The target was a putative pre-16S rRNA nuclease from bacteria.

Target sequence: MQRILCLDVGTKRIGVAISDPFGKTAQGITTLTRTTFPKDCVQILKILQEYDVEKIIIGLPTDLEDAEGPQAKKVRFFEEGLKKFLKENRLDIPIQFWDESFSSRDAESILLEGDLSRKKRRKVIDKLAAVLILQNYLNSYD

Starting minibinder sequence: SLRSAIRAGLRYLRYNDELDADELKAHARRIAAAAGLERVAEEHAYLFDHGKPEDYFVNFIIFIIQILQKVRARQ

This is the structural model for those sequences.
Amino acid sequence: MQRILCLDVGTKRIGVAISDPFGKTAQGITTLTRTTFPKDCVQILKILQEYDVEKIIIGLPTDLEDAEGPQAKKVRFFEEGLKKFLKENRLDIPIQFWDESFSSRDAESILLEGDLSRKKRRKVIDKLAAVLILQNYLNSYD
Amino acid sequence: SLRSAIRAGLRYLRYNDELDADELKAHARRIAAAAGLERVAEEHAYLFDHGKPEDYFVNFIIFIIQILQKVRARQ
């Protein structure tokens, strides 16, 4: 019933994934094209209202030494603004960061092994990061 | 073997533009059985039973990645 939403915040796009009602699998629902921060937040709000979300996971990139790079700082800044936006809209949904350990190399290797079309490979790449972040989060409760 | 089961599933994806949920679940079960991870296939059946057909391709790729990740974690 209660869902976990995951955001993969990029420069131009935000990947969005949702957990199943049983909390076992993650699936991609959309990729948002970023415009302005307020408009980005409105698009996220519509999704939050559609799926009855109890928690938001935001992927936080880490480097080899667990130091914050420029992208991690941008993601933290996004989270701070989103948190303020949700409070202004009377939503008390916790936001938690989650590190991603899965490499895109595994996905590329599988797609090459299958000799899949460029169109099919692009479709996977566009949805992949948010789903893998959320699935790794869900697996942590095994 | 696990690799041969994965290749059969990938071949199904390659040669079929319209993917069937029951075929994907059957492939997923064979892959999971080869890895000793049958529970993962049963959990991921949700994505084919309740997911949109346009997402079956991506959902199956994600399933394969999950199996490989879990196999790697055991080693």

All structures and binding outcomes described here were predicted by computation, and none was measured in an assay.

The first mutant, F57D in binder helix 4, left the modelled interface about as good as it had been. F57 had rested against target L116, K120 and V124. The aspartate kept V124 and formed a salt bridge with target K123, while binder L13 picked up the contact with L116. These gains may have offset the loss of the ring. The starting design remained the current lead.

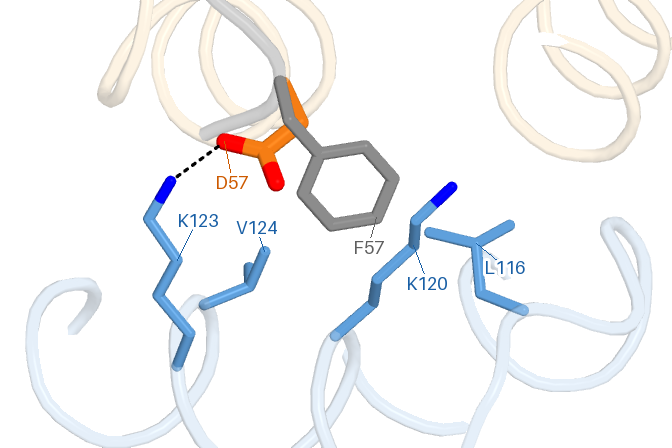
F57D is shown with the old side chain in gray, the new one in orange, and target L116, K120, K123 and V124 in blue. Throughout, dashed lines are the polar contacts of just the one model drawn; only those that persist from model to model count as bonds in the text.

H44S, in binder helix 3, was predicted to destabilize the complex severely and was dropped. The histidine had lain against target T25, and with serine there the binder could no longer be placed reliably. Such a short side chain probably could not cover the surface that the ring had occupied.

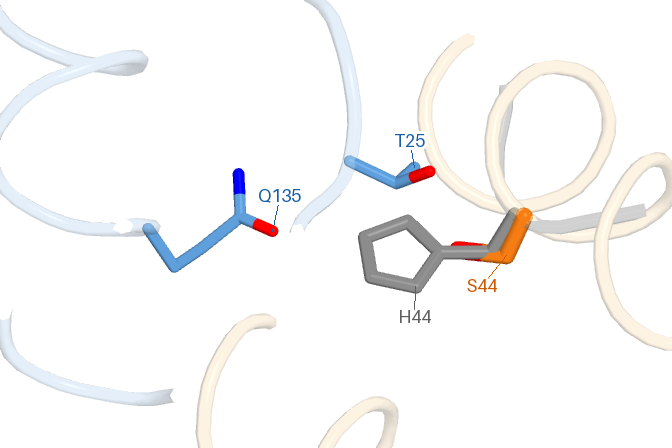
The H44S mutant is laid onto the earlier design's pose, beside target T25 and Q135.

With L47M, a turn further along the same helix, the modelled interface deteriorated, and the swap was not kept. Binder L47 had also touched target T25. Methionine is similarly hydrophobic but longer and more flexible, so it may have fitted less well, although the binding geometry was too uncertain to show this.

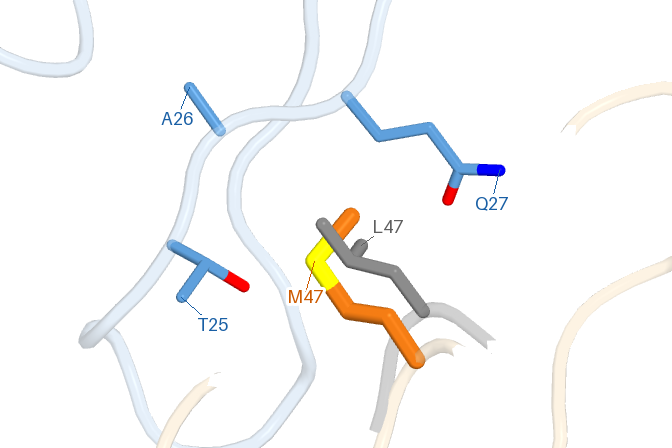
L47M is seen with target T25, A26 and Q27.

Q66D, in binder helix 4, improved the modelled interface and became the current lead. Like the glutamine, the aspartate lay against target Q135 and hydrogen-bonded to N139. Elsewhere, binder R7 lost its salt bridge to target E113, and binder I61 lost contact with target L111. The contacts therefore did not explain the gain, though a shorter side chain might give up less freedom in making the same bond.

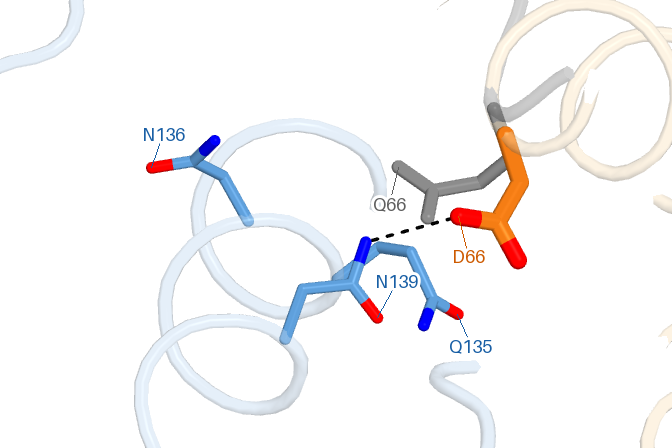
Target Q135, N136 and N139 are drawn around Q66D.

The predicted effect of D66T, at the same position, was neutral, so D66 stayed. Threonine preserved the hydrogen bond to target N139 and leaned on that residue in place of Q135, which binder I62 now reached. Other contacts came and went along binder helices 1 and 4. Apparently a short polar side chain was sufficient here, with or without a charge.

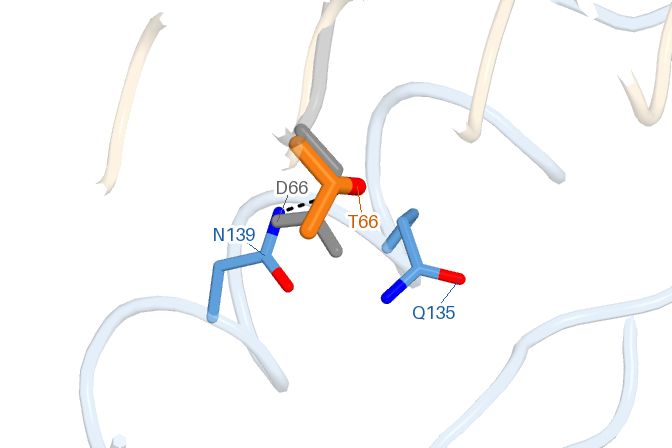
D66T appears beside target Q135 and N139.

R14V, in binder helix 1, made little difference to the modelled interface and was not carried forward. The arginine had formed a salt bridge with target D115 and a backbone hydrogen bond to K120, whereas valine simply touched target G114. The binder also lost the bonds from L13 and D17 to target K120, and from D55 to target K127. Either these polar links were worth little, or new packing by binder I61 and I65 compensated.

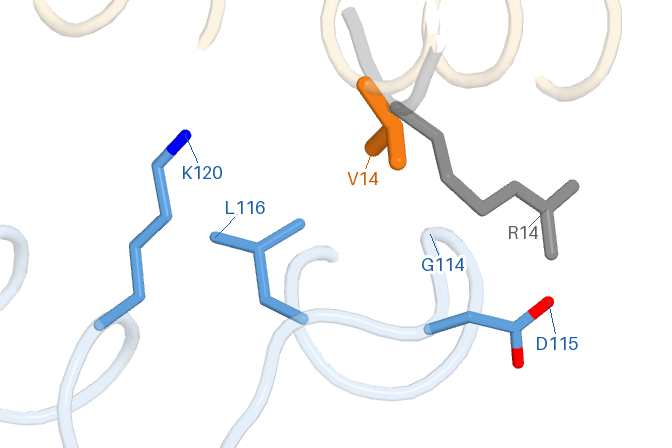
R14V is shown with target G114, D115, L116 and K120.

D17N, in the loop after binder helix 1, was predicted neither to stabilize nor to destabilize the complex appreciably. The aspartate had been paired with target K120, which the neutral amide only grazed. This suggested that the salt bridge contributed little, as is common where water competes for the charges. The current lead kept D17.

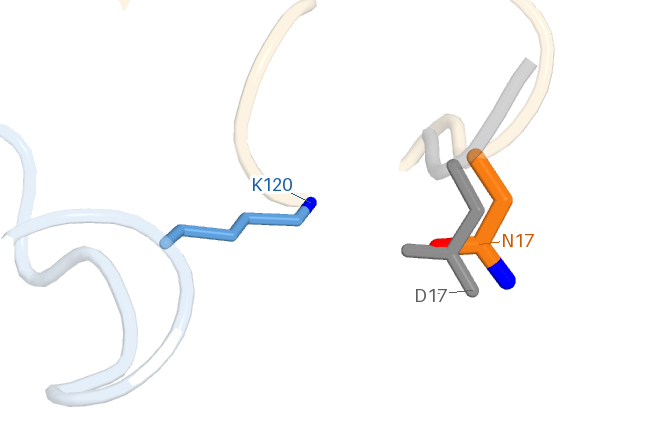
D17N is drawn next to target K120.

H44L had a strongly negative predicted effect and was discarded. As with serine, replacing the histidine that sat against target T25 left the binder without a dependable placement. Since hydrophobic bulk did not substitute either, the site may need the flat shape of the imidazole, its polar nitrogens, or both.

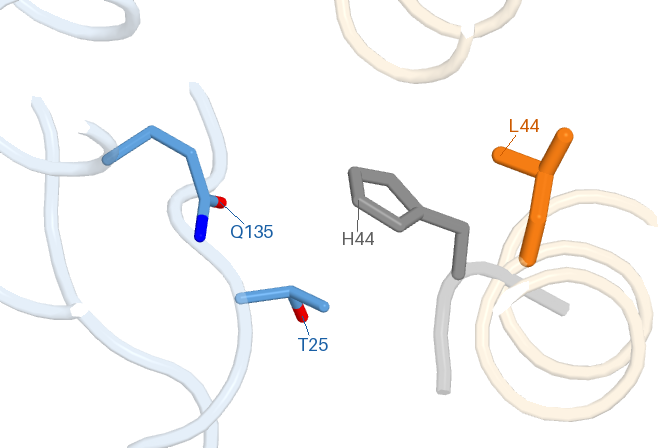
H44L is seen alongside target T25 and Q135.

On swapping in I65F, in binder helix 4, the modelled interface deteriorated sharply, so I65 was retained. The isoleucine had nestled against target D106, A107 and L132. Phenylalanine kept D106 and L132, lost A107 and reached target F102 and S103. The ring was probably too large or rigid to settle near A107, and touching new neighbours did not make up for that.

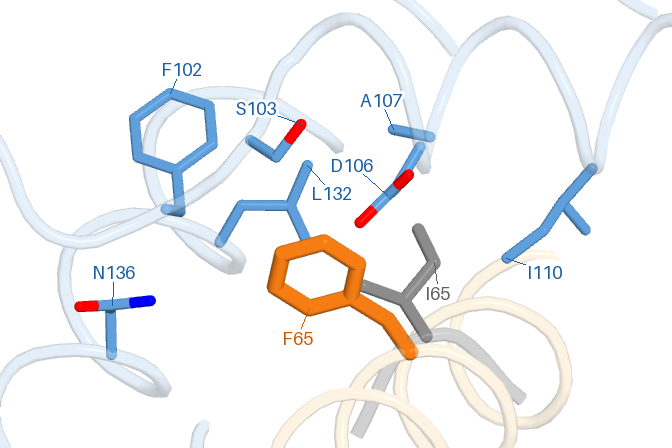
I65F is shown among target F102, S103, D106, A107, I110, L132 and N136.

For D55N, also in binder helix 4, the predicted effect was negligible, and the current lead stood. The salt bridge to target K127 became a hydrogen bond to the same lysine, and binder R7 regained its pairing with target E113. In this setting the amide and the carboxylate seemed roughly interchangeable.

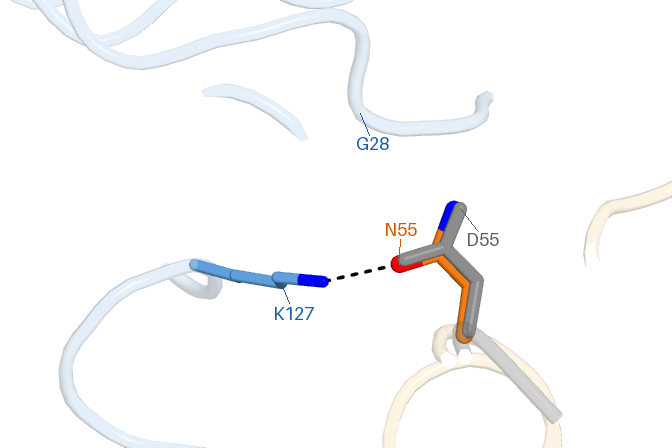
D55N appears with target G28 and K127.

I61G was predicted to destabilize the complex greatly and was set aside. In the current lead, binder I61 had pressed against target I110, and without its side chain no trustworthy arrangement of the complex emerged. Glycine likely left a hollow in the hydrophobic face of helix 4 and may also have loosened the helix itself.

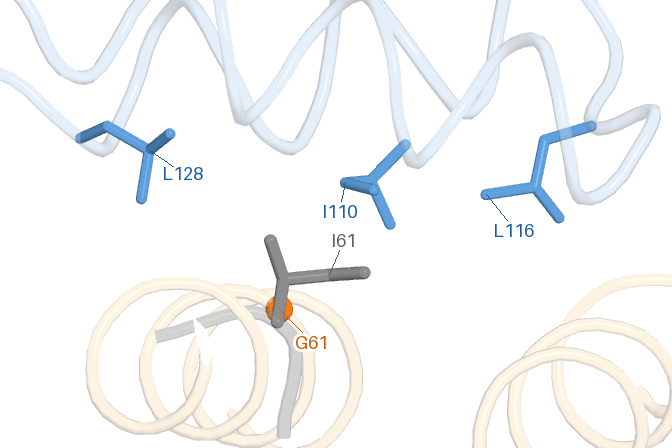
Target I110, L116 and L128 are drawn around I61G.

The predicted effect of F57W was negative, so binder F57 stayed. Tryptophan touched the same target residues, L116, K120 and V124, but K120 lost its bonds to binder L13 and D17, and binder I62 parted from target L132. Binder E43 also came close to the like-charged target D142. Despite some gains elsewhere, the larger ring seemed to disturb the seating of the binder in a way that the small aspartate had not.

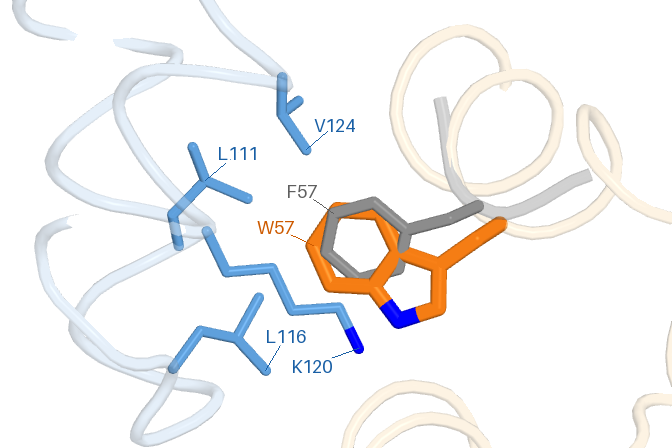
F57W is shown with target L111, L116, K120 and V124.

L47N, in binder helix 3, was predicted to stabilize the complex and joined Q66D in the current lead. Leucine had merely rested against target T25 and Q27, whereas asparagine hydrogen-bonded to T25 and to the backbone of A26. On helix 4, binder I61, I62 and I65 gained contacts with target L111, Q135 and I110, respectively. Taken with the methionine result, this suggested that the polar groups along this stretch of target were better served by an amide than by a greasy side chain.

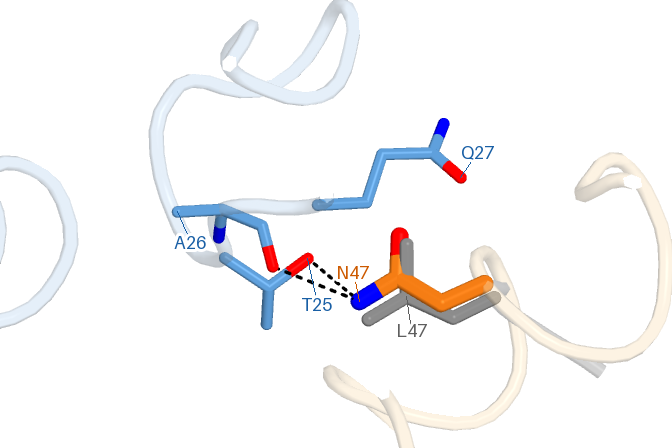
L47N is seen beside target T25, A26 and Q27.

D55N, tried again with N47 in place, improved the modelled interface and was carried forward. Once more the salt bridge to target K127 became a hydrogen bond, but now the asparagine also bonded to the backbone of target G28. An amide can donate hydrogen bonds as well as accept them, unlike a carboxylate. Binder N47, anchored nearby, may have brought that strand within reach, which would explain why the same swap had been neutral before.

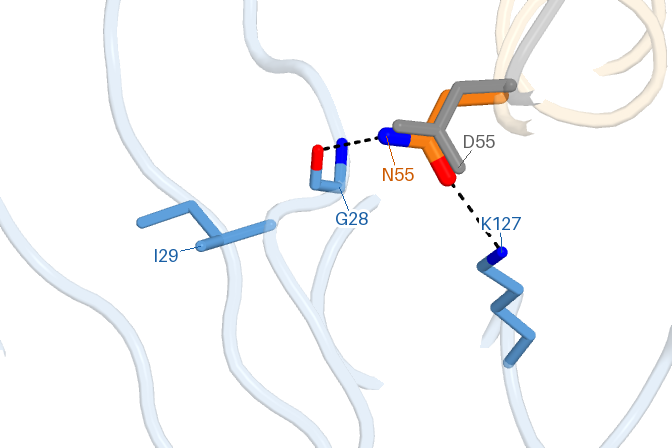
D55N is drawn with target G28, I29 and K127.

D66L made the modelled interface deteriorate badly, and D66 was kept. Leucine still lay against target Q135 but could not hydrogen-bond to N139. Although binder I61 gained target V124, binder V58, I62 and I65 lost contact with target L128, Q135 and L132, respectively. Glutamine, aspartate and threonine had all made the N139 bond, which plausibly helped to seat this part of helix 4.

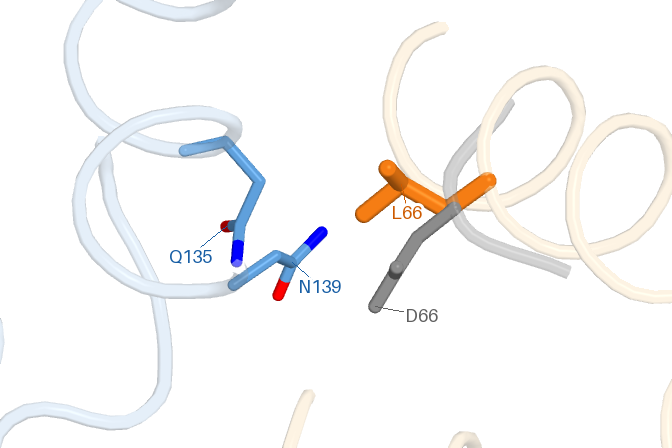
D66L is shown next to target Q135 and N139.

I65V left the predicted stability of the complex essentially unchanged and was not adopted. Valine held on to target D106, A107 and L132 and gave up only I110. Set beside the phenylalanine mutant, this implied that the site accepted a compact, branched side chain and tolerated a little trimming much better than added bulk.

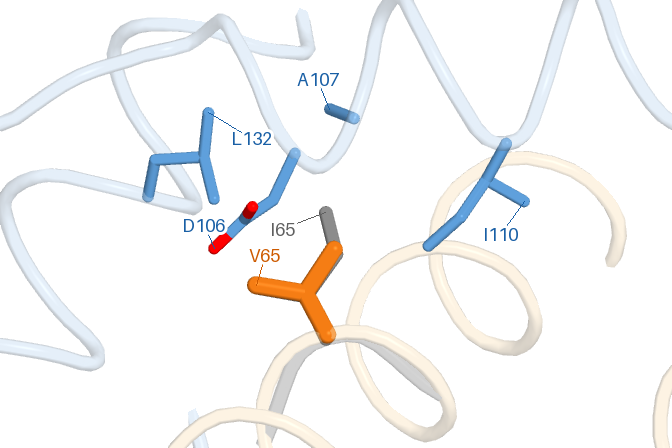
I65V appears among target D106, A107, I110 and L132.

R14M was predicted to destabilize the complex, so the current lead kept its arginine. Methionine exchanged the salt bridge with target D115 for a nonpolar contact with L116. Binder V58 also lost target K127, while binder Q69 gained a hydrogen bond to target N136. Valine had shed the same salt bridge without penalty in an earlier lead, so that loss alone was not a convincing explanation.

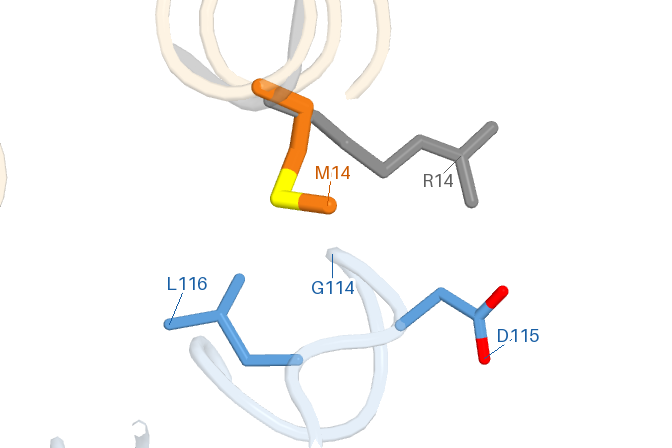
R14M is seen with target G114, D115 and L116.

I62G, in binder helix 4, had a positive predicted effect and was taken into the current lead. The isoleucine had contacted target L128, V131, L132 and Q135, while glycine only skimmed L128, V131 and L132. In exchange, binder N55 came against target I29, and binder I61 against target I110. Glycine usually costs both packing and helix stability, but here removing the side chain may have let the helix settle more closely onto the target.

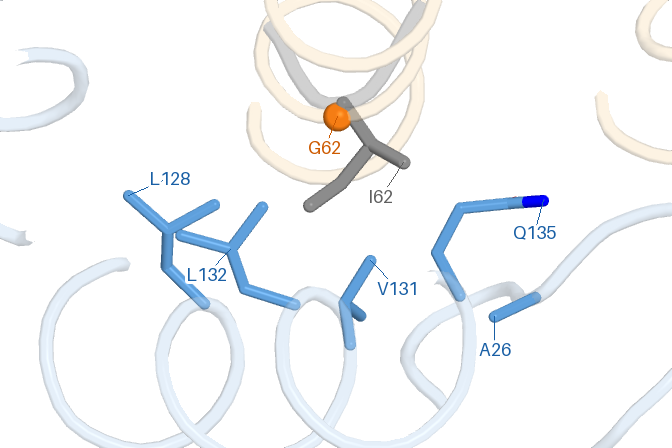
I62G is shown with target A26, L128, V131, L132 and Q135.

The best design overall was L47N+D55N+I62G+Q66D, whose interface was modelled with confidence and was greatly improved over the start.

Final sequence: SLRSAIRAGLRYLRYNDELDADELKAHARRIAAAAGLERVAEEHAYNFDHGKPENYFVNFIGFIIDILQKVRARQ

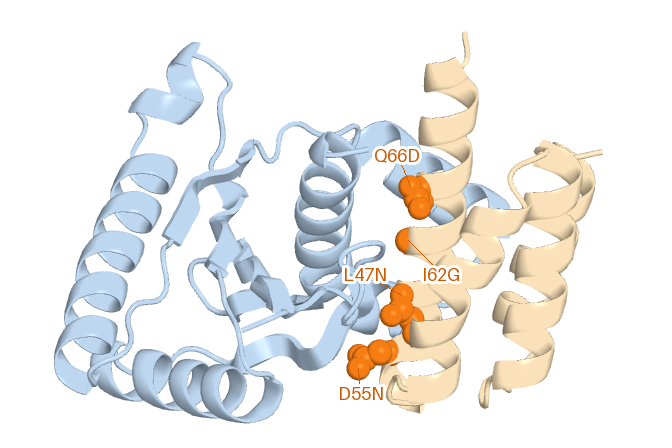
The whole final complex is shown with the target in pale blue, the binder in pale orange, and the changes L47N+D55N+I62G+Q66D as orange spheres.

The predictions favored a binder that laid the hydrophobic face of helix 4, formed by F57, V58, I61, I64, I65 and L68, across target A107, I110, L111, L116, V124, L128 and L132. Size had to be judged position by position. Binder position 61 needed its isoleucine over glycine, yet neighbouring 62 did better with glycine. Position 65 took isoleucine or valine, and 57 took phenylalanine or even aspartate.

Around that face, the models preferred short polar side chains on the binder: asparagine at 47 for target T25 and the A26 backbone, asparagine at 55 for the target G28 and I29 backbone and K127 once N47 was present, and aspartate or threonine at 66 for target N139. Binder H44, against target T25, tolerated neither replacement tried. The salt bridges from binder positions 14, 17 and 55 could each be lost without predicted cost in at least one mutant. The choices to avoid were serine or leucine at 44, glycine at 61, tryptophan at 57, phenylalanine at 65, methionine at 14, and nonpolar side chains at 47 or 66, where the target offered hydrogen bonds.